The starting design is a 69-residue minibinder that lays two helices against the epsilon subunit of bacterial F1 ATP synthase.

Target: MRVKILLPTSIFLDQEVRKIVAEGMGGSFCLLPRHIDYTNALVPGIVTLESDDGQIAYYAVSEGILVKIGHQVLISVRDAVRGDTLEELKQAVDNQFLQSMKQEEASRTALKKLEADTIRRFMELGERVR

Starting design: HESEEERRRRRKFRSPLLPFIAKVKKKIRRVKKKIKANGDDDPEDQRELAFLQQQLKILEDALEEVDAQ

In silico complex, binder last:
Amino acid sequence: MRVKILLPTSIFLDQEVRKIVAEGMGGSFCLLPRHIDYTNALVPGIVTLESDDGQIAYYAVSEGILVKIGHQVLISVRDAVRGDTLEELKQAVDNQFLQSMKQEEASRTALKKLEADTIRRFMELGERVR
Amino acid sequence: HESEEERRRRRKFRSPLLPFIAKVKKKIRRVKKKIKANGDDDPEDQRELAFLQQQLKILEDALEEVDAQ
Repeated sequence: MRVKILLPTSIFLDQEVRKIVAEGMGGSFCLLPRHIDYTNALVPGIVTLESDDGQIAYYAVSEGILVKIGHQVLISVRDAVRGDTLEELKQAVDNQFLQSMKQEEASRTALKKLEADTIRRFMELGERVR
Repeated sequence: HESEEERRRRRKFRSPLLPFIAKVKKKIRRVKKKIKANGDDDPEDQRELAFLQQQLKILEDALEEVDAQ
């Protein structure tokens, strides 16, 4: 499936991938090419892309939207940053979140849940990916 | 029957797009109201408007694609 990450003024990324993991309003979700058409509001968090050759790349994104129609996925966010590791990107998300944190108490709870869920899923994915 | 279920699921996908469009339109009106009060910050509000207009176009194009079947 073809994913495009769009910033207000530019295309941040445009490539073929076989798996997308992102953070939506209802929690983490995963998209594969065969998934039905889908839309979600994104919260500040990590988008994980797996290329067709199995390479995994991590991106920190701001809040935005995701729309999947057929094999095309459009992600519109205010900012995006690529990182080499999950730890590096968690800091980027936390810094972004801290600037907005005075607006919402729920953000602290969501970050704690995201950290716990990310660790669990990383361990599960690490076992399955061979 | 399986095809019918898939068609129903696609129609249900169209339904969630409309609330997103409405929310983005509401945010655009809010930012335009700030700009009209004027005064201010021109660059920050203009960037926000452009961002929201881009999101609206993405959502409306998606709705058009679904309607075209």

On the binder's first helix, Phe13, Pro16, Leu17 and Phe20 gather around the target's strand residue Thr39. On the second, Phe51, Ile58 and Leu59 cover largely nonpolar target side chains, while Glu48 forms a salt bridge with target Arg78.

All structures and binding effects here are inferred by computation, not observed. Each step is compared with the reference, the best design so far, and swaps always name binder residues.

Q: What does Phe13→Ile do on the first helix?

A: It is predicted to be harmless. The ring rests on target Asp37, Tyr38, Thr39 and Ile69, whereas isoleucine only grazes Asp37. Those ring contacts seem dispensable here, but with no gain the reference stays.

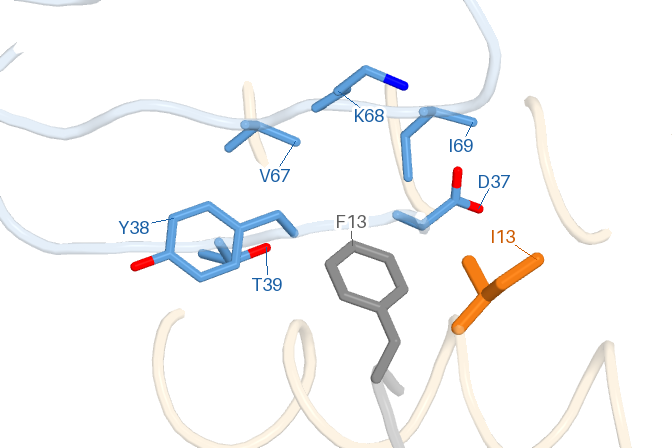
Phe13→Ile near target Asp37, Tyr38, Thr39 and Ile69, with the old side chain gray, the new one orange and target residues blue. Here and below, any dashes link polar atoms that lie close in one sampled model; some don't hold up in repeat predictions, and the text doesn't count them.

Q: What about Phe13→Trp + Phe20→Leu?

A: This pair is predicted to be harmless and is not kept. Trp13 packs against target Asp37 and Tyr38 and hydrogen-bonds to the Asp37 backbone, but leaves Thr39 and Ile69. Leu20 only brushes target Thr39, Asn40 and Ala41, where phenylalanine packed, and Ile65. Gains and losses may cancel.

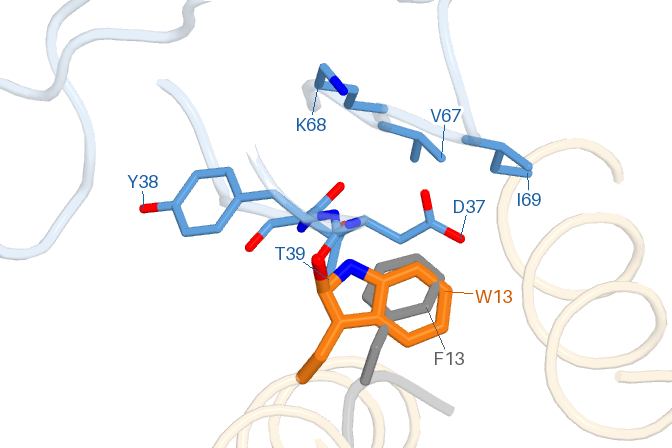
Phe13→Trp beside target Asp37, Tyr38 and Thr39.

Q: How does Phe13→Asn + Phe51→Trp fare?

A: Harmless is the prediction, so the reference stands. Small, polar Asn13 has no lasting target contact. Trp51 retains the old ring's packing on target Pro8, Val77 and Arg78, reaches Glu63 and Gly64, and hydrogen-bonds to Ser76, possibly offsetting the loss.

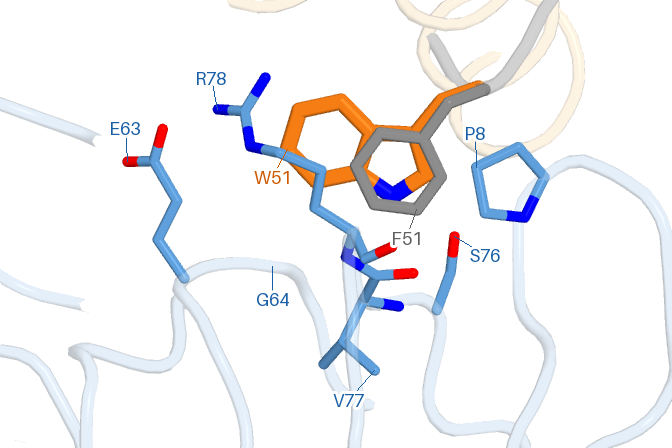
Phe51→Trp among target Pro8, Glu63, Gly64, Ser76, Val77 and Arg78, with the old binder laid onto the new pose.

Q: What follows from Leu17→Phe + Gln54→Met?

A: The swaps are predicted to be harmless and are set aside. Phe17 sits on target Thr39, as leucine did. Met54 keeps target Leu6 and adds Pro8, but cannot make glutamine's hydrogen bond to the Leu7 backbone. Binder Phe13 also slips off target Tyr38.

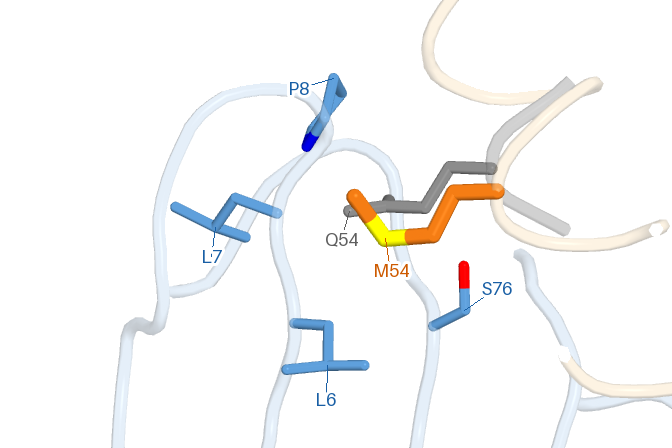
Gln54→Met beside target Leu6, Leu7 and Pro8.

Q: What happens with Gln54→Gly?

A: It is predicted to be harmless, and the reference holds. Glycine gives up both the packing on target Leu6 and the bond to Leu7, suggesting that neither is essential here.

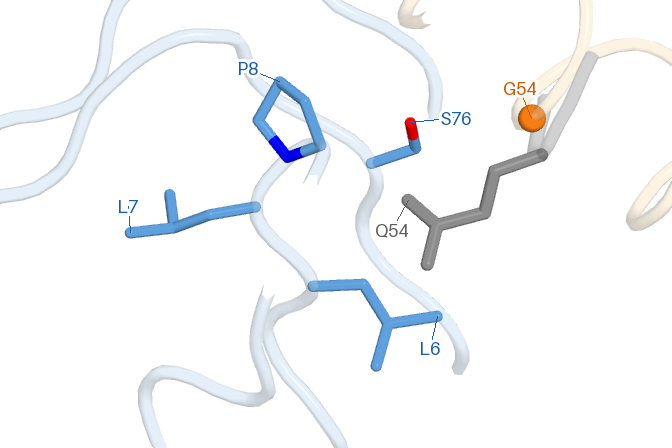
Gln54→Gly opposite target Leu6 and Leu7.

Q: And Ile58→Ser, on the second helix?

A: This swap is predicted to be harmful and is dropped. Isoleucine packs against the target's strand residues Val67 and Leu74; with serine, no reliable pose emerges. A short, polar side chain probably covers this greasy patch poorly.

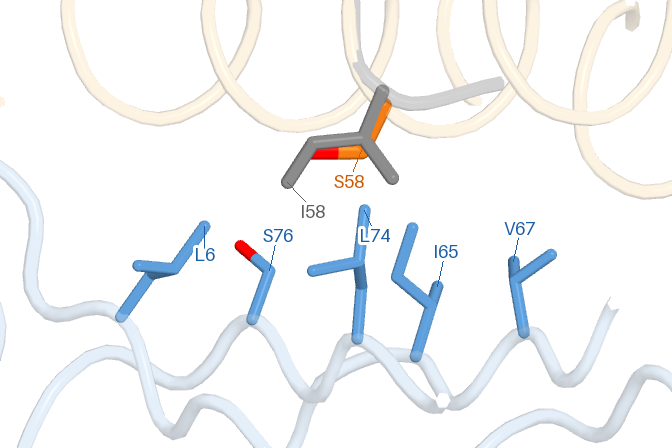
Ile58→Ser near target Val67 and Leu74, with the variant laid onto the earlier design's pose.

Q: Where does Phe20→Leu + Gln54→Leu lead?

A: To a design predicted to bind about as well: harmless, but not adopted. Leu20 merely skims target Thr39 and Ala41. Leu54 stays on target Leu6 without the Leu7 hydrogen bond, which again looks optional.

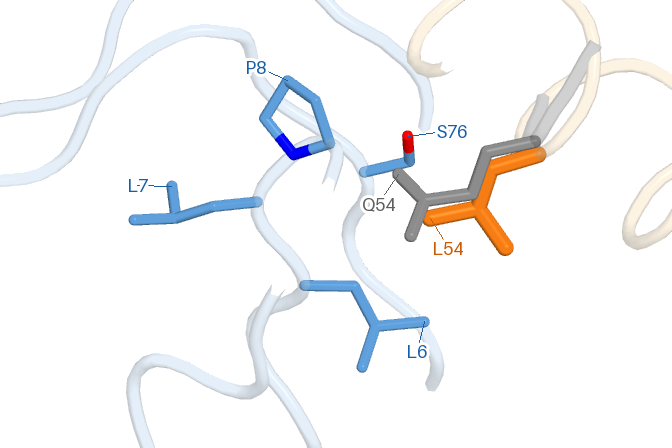
Gln54→Leu beside target Leu6 and Leu7.

Q: What does Phe20→Leu + Phe51→His change?

A: Little; it is predicted to be harmless and leaves the reference in place. Leu20 again makes only light contact. His51 lies against target Pro8, Val77 and Arg78 as phenylalanine did, so a more polar ring seems acceptable. Binder Arg47 also gains a salt bridge with target Asp79.

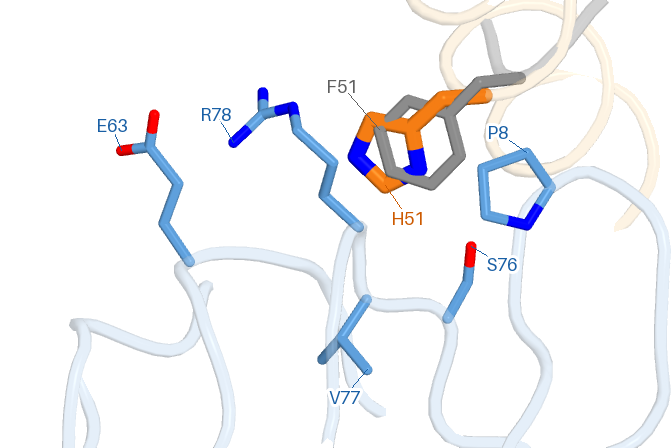
Phe51→His against target Pro8, Val77 and Arg78.

Q: What comes of Phe13→Asn + Ile58→Ser?

A: The combination is predicted to be very harmful and is discarded. Both helices lose a hydrophobic side chain, and no dependable pose is found. The setback exceeds that of Ser58 alone, so Phe13's packing around target Tyr38 may matter more once the second helix is weakened.

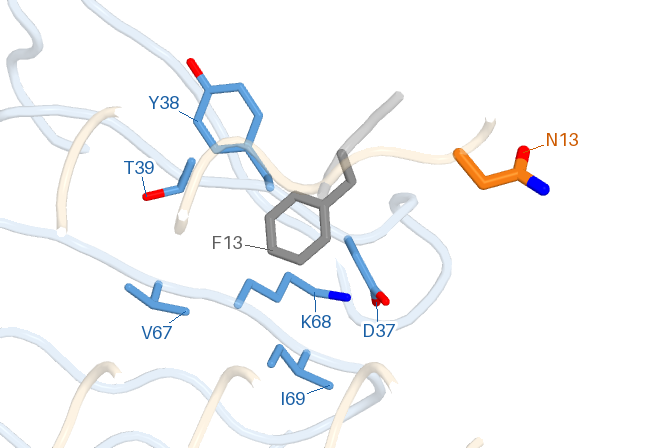
Phe13→Asn near target Asp37, Tyr38, Thr39 and Ile69, with the variant laid onto the earlier design's pose.

Q: How does Phe20→Leu + Leu59→Met compare?

A: It is predicted to be helpful and becomes the reference. Leu20 loosens the contact with target Thr39, Asn40 and Ala41, Met59 packs on target Ile65 as leucine did, and binder Phe13 now reaches target Val67. Flexible methionine may let the helices settle better, but neither swap is tested alone.

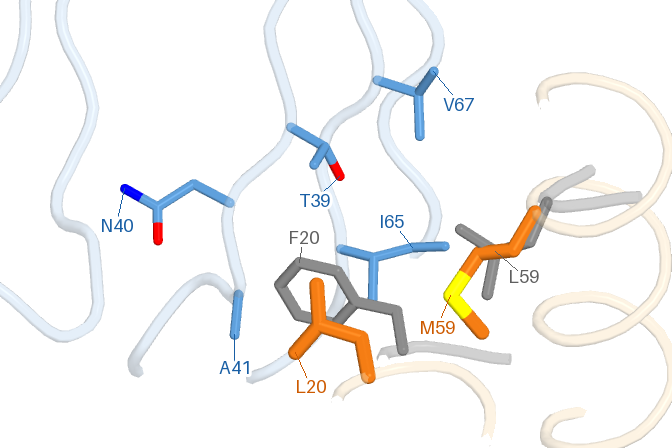
Phe20→Leu + Leu59→Met near target Thr39, Asn40, Ala41 and Ile65.

Q: What is the effect of Pro19→Gly, in the first helix?

A: The swap is predicted to be very helpful and is carried forward. Neither residue steadily touches the target, and binder Ile58 even loses target Ile65, so contacts do not explain the gain. Removing a rigid proline may relieve strain in the helix.

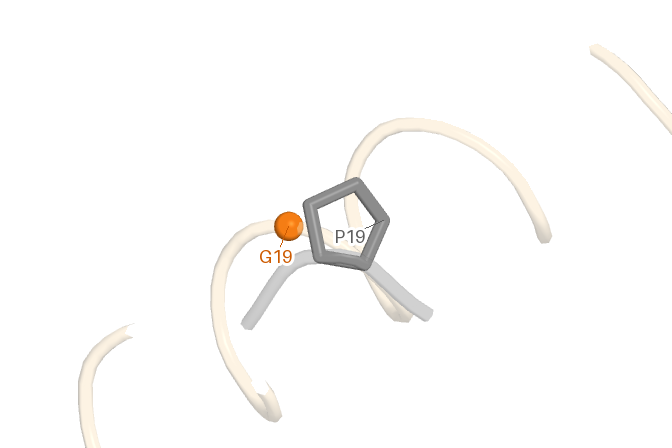
Pro19→Gly, with no target residue close enough to be drawn.

Q: What about Glu48→Leu + Gln69→Ile?

A: Together they are predicted to be harmful, so both are dropped. Leu48 trades the salt bridge with target Arg78 for a faint touch. At the binder's tip, isoleucine loses glutamine's light contact with target Asp37 and Ile69. Binder Phe51 gains target Ser76, but the lost charge pair plausibly outweighs that.

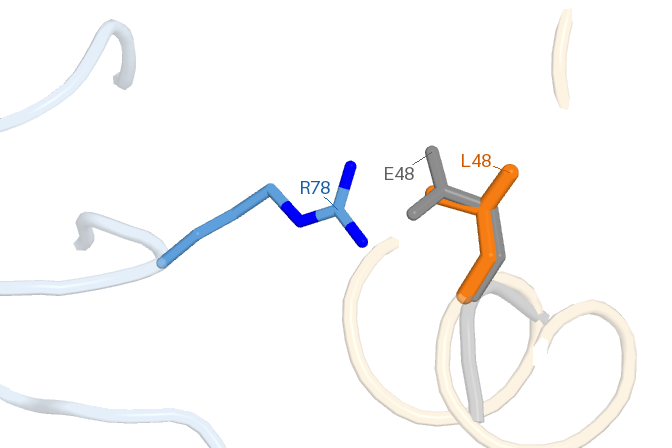
Glu48→Leu beside target Arg78.

Q: How does the design take Phe13→Leu + Ile58→Val?

A: The pair is predicted to be very harmful and is rejected. Leu13 keeps the ring's partners except target Val67, while Val58 keeps target Leu74 and adds Ile65. Binder Gln54 gains target Pro8 and a hydrogen bond to Ser76, as binder Gln55 loses its bond to that residue's backbone. These modest shifts hardly explain the drop, though two smaller side chains may fill the interface less snugly.

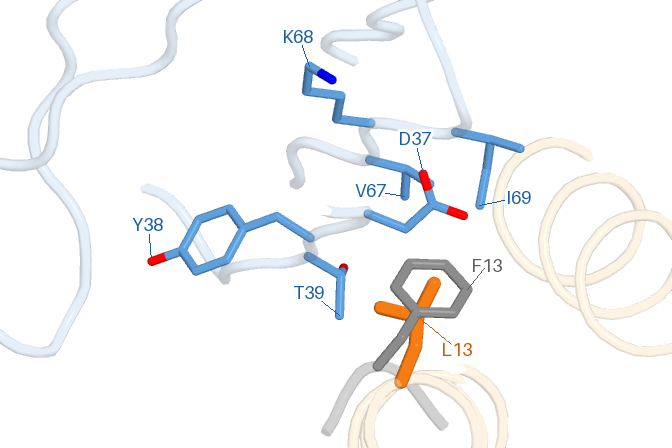
Phe13→Leu near target Asp37, Tyr38, Thr39, Val67 and Ile69.

Q: What does Phe51→Ile + Ala62→Val bring?

A: A change predicted to be very harmful, leaving the reference as it is. Ile51 holds target Pro8 but loses Val77 and Arg78. Val62 presses on target Val67 and Ile69, which alanine only brushed, while binder Glu65 loses Ile69 and binder Gln54 bonds to target Ser76. Either the missing ring or crowding at 62 could be responsible.

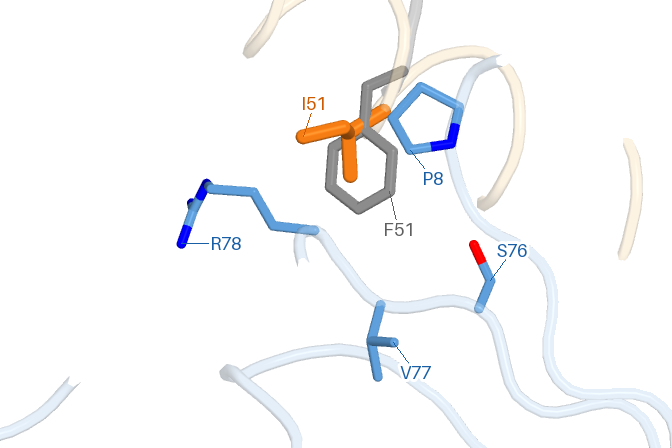
Phe51→Ile near target Pro8, Val77 and Arg78.

Q: What happens with Pro16→Lys + Arg47→Tyr?

A: These swaps are predicted to be helpful and enter the reference. Lys16 keeps proline's packing on target Thr39 and adds a hydrogen bond to its backbone. Where Arg47 had no stable contact, tyrosine lies against the target's loop residues Pro8, Thr9 and Arg78 and bonds to the Arg78 backbone. Nearby contacts shift too, with binder Ile58 regaining target Val67 and binder Phe13 leaving it. Either swap could drive the gain.

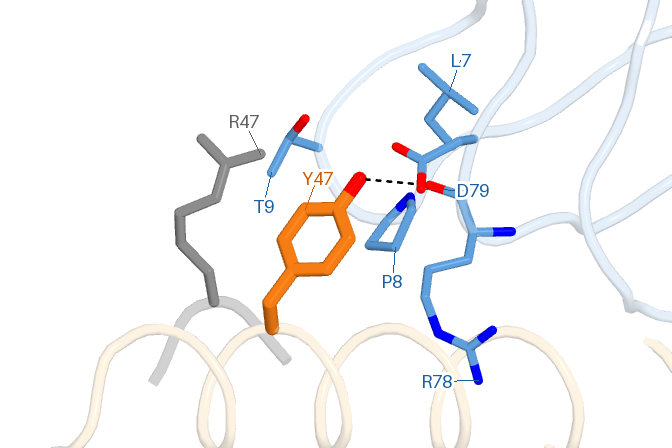
Arg47→Tyr against target Pro8, Thr9 and Arg78.

Q: What does Lys12→Arg do?

A: It is predicted to be harmless and is not retained. The positive charge is preserved, and neither first-helix side chain makes lasting contact with the target.

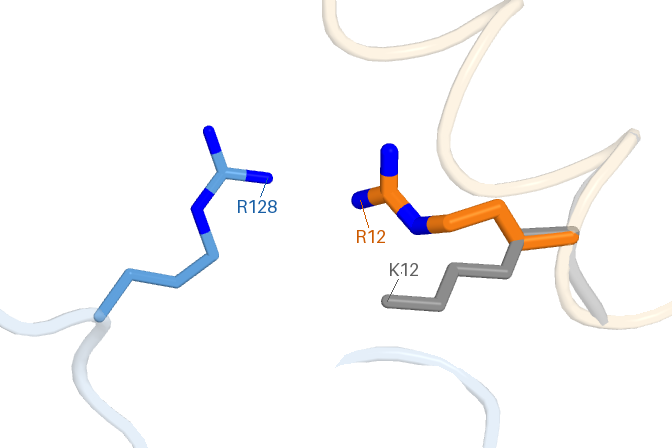
Lys12→Arg with target Arg128, the old binder laid onto the new pose.

The best design overall carries Pro16→Lys + Pro19→Gly + Phe20→Leu + Arg47→Tyr + Leu59→Met. It is predicted to bind far better than the start, with a confidently modelled interface.

Final design: HESEEERRRRRKFRSKLLGLIAKVKKKIRRVKKKIKANGDDDPEDQYELAFLQQQLKIMEDALEEVDAQ

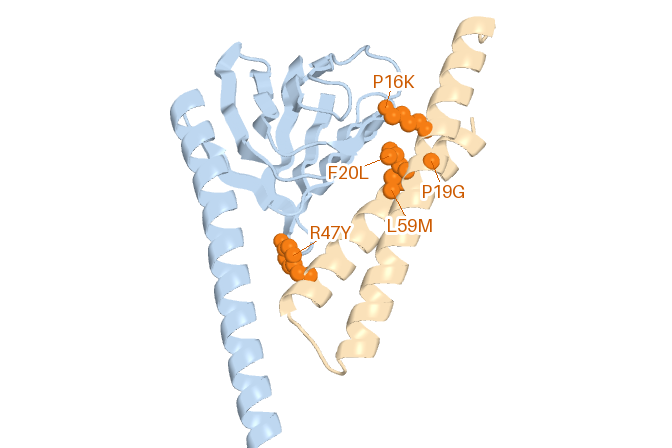
The whole final complex, with the target pale blue, the binder pale orange and side chains that differ from the start as orange spheres.

For this target, the predictions favor a second helix with bulky, nonpolar Ile58 over target Ile65, Val67 and Leu74, and Met59 beside Ile65. They favor a ring at binder position 51 against target Pro8, Val77 and Arg78, flanked by Tyr47 and acidic Glu48. On the first helix, they favor Phe13 and Lys16 around target Thr39, and glycine over proline at 19. Binder positions 13, 20 and 54 tolerate variety in the starting design.

They disfavor serine at 58 and shrinking 13 and 58 together. Losing the Glu48 salt bridge, or replacing the ring at 51 while enlarging Ala62, also looks best avoided, though that evidence comes only from paired swaps.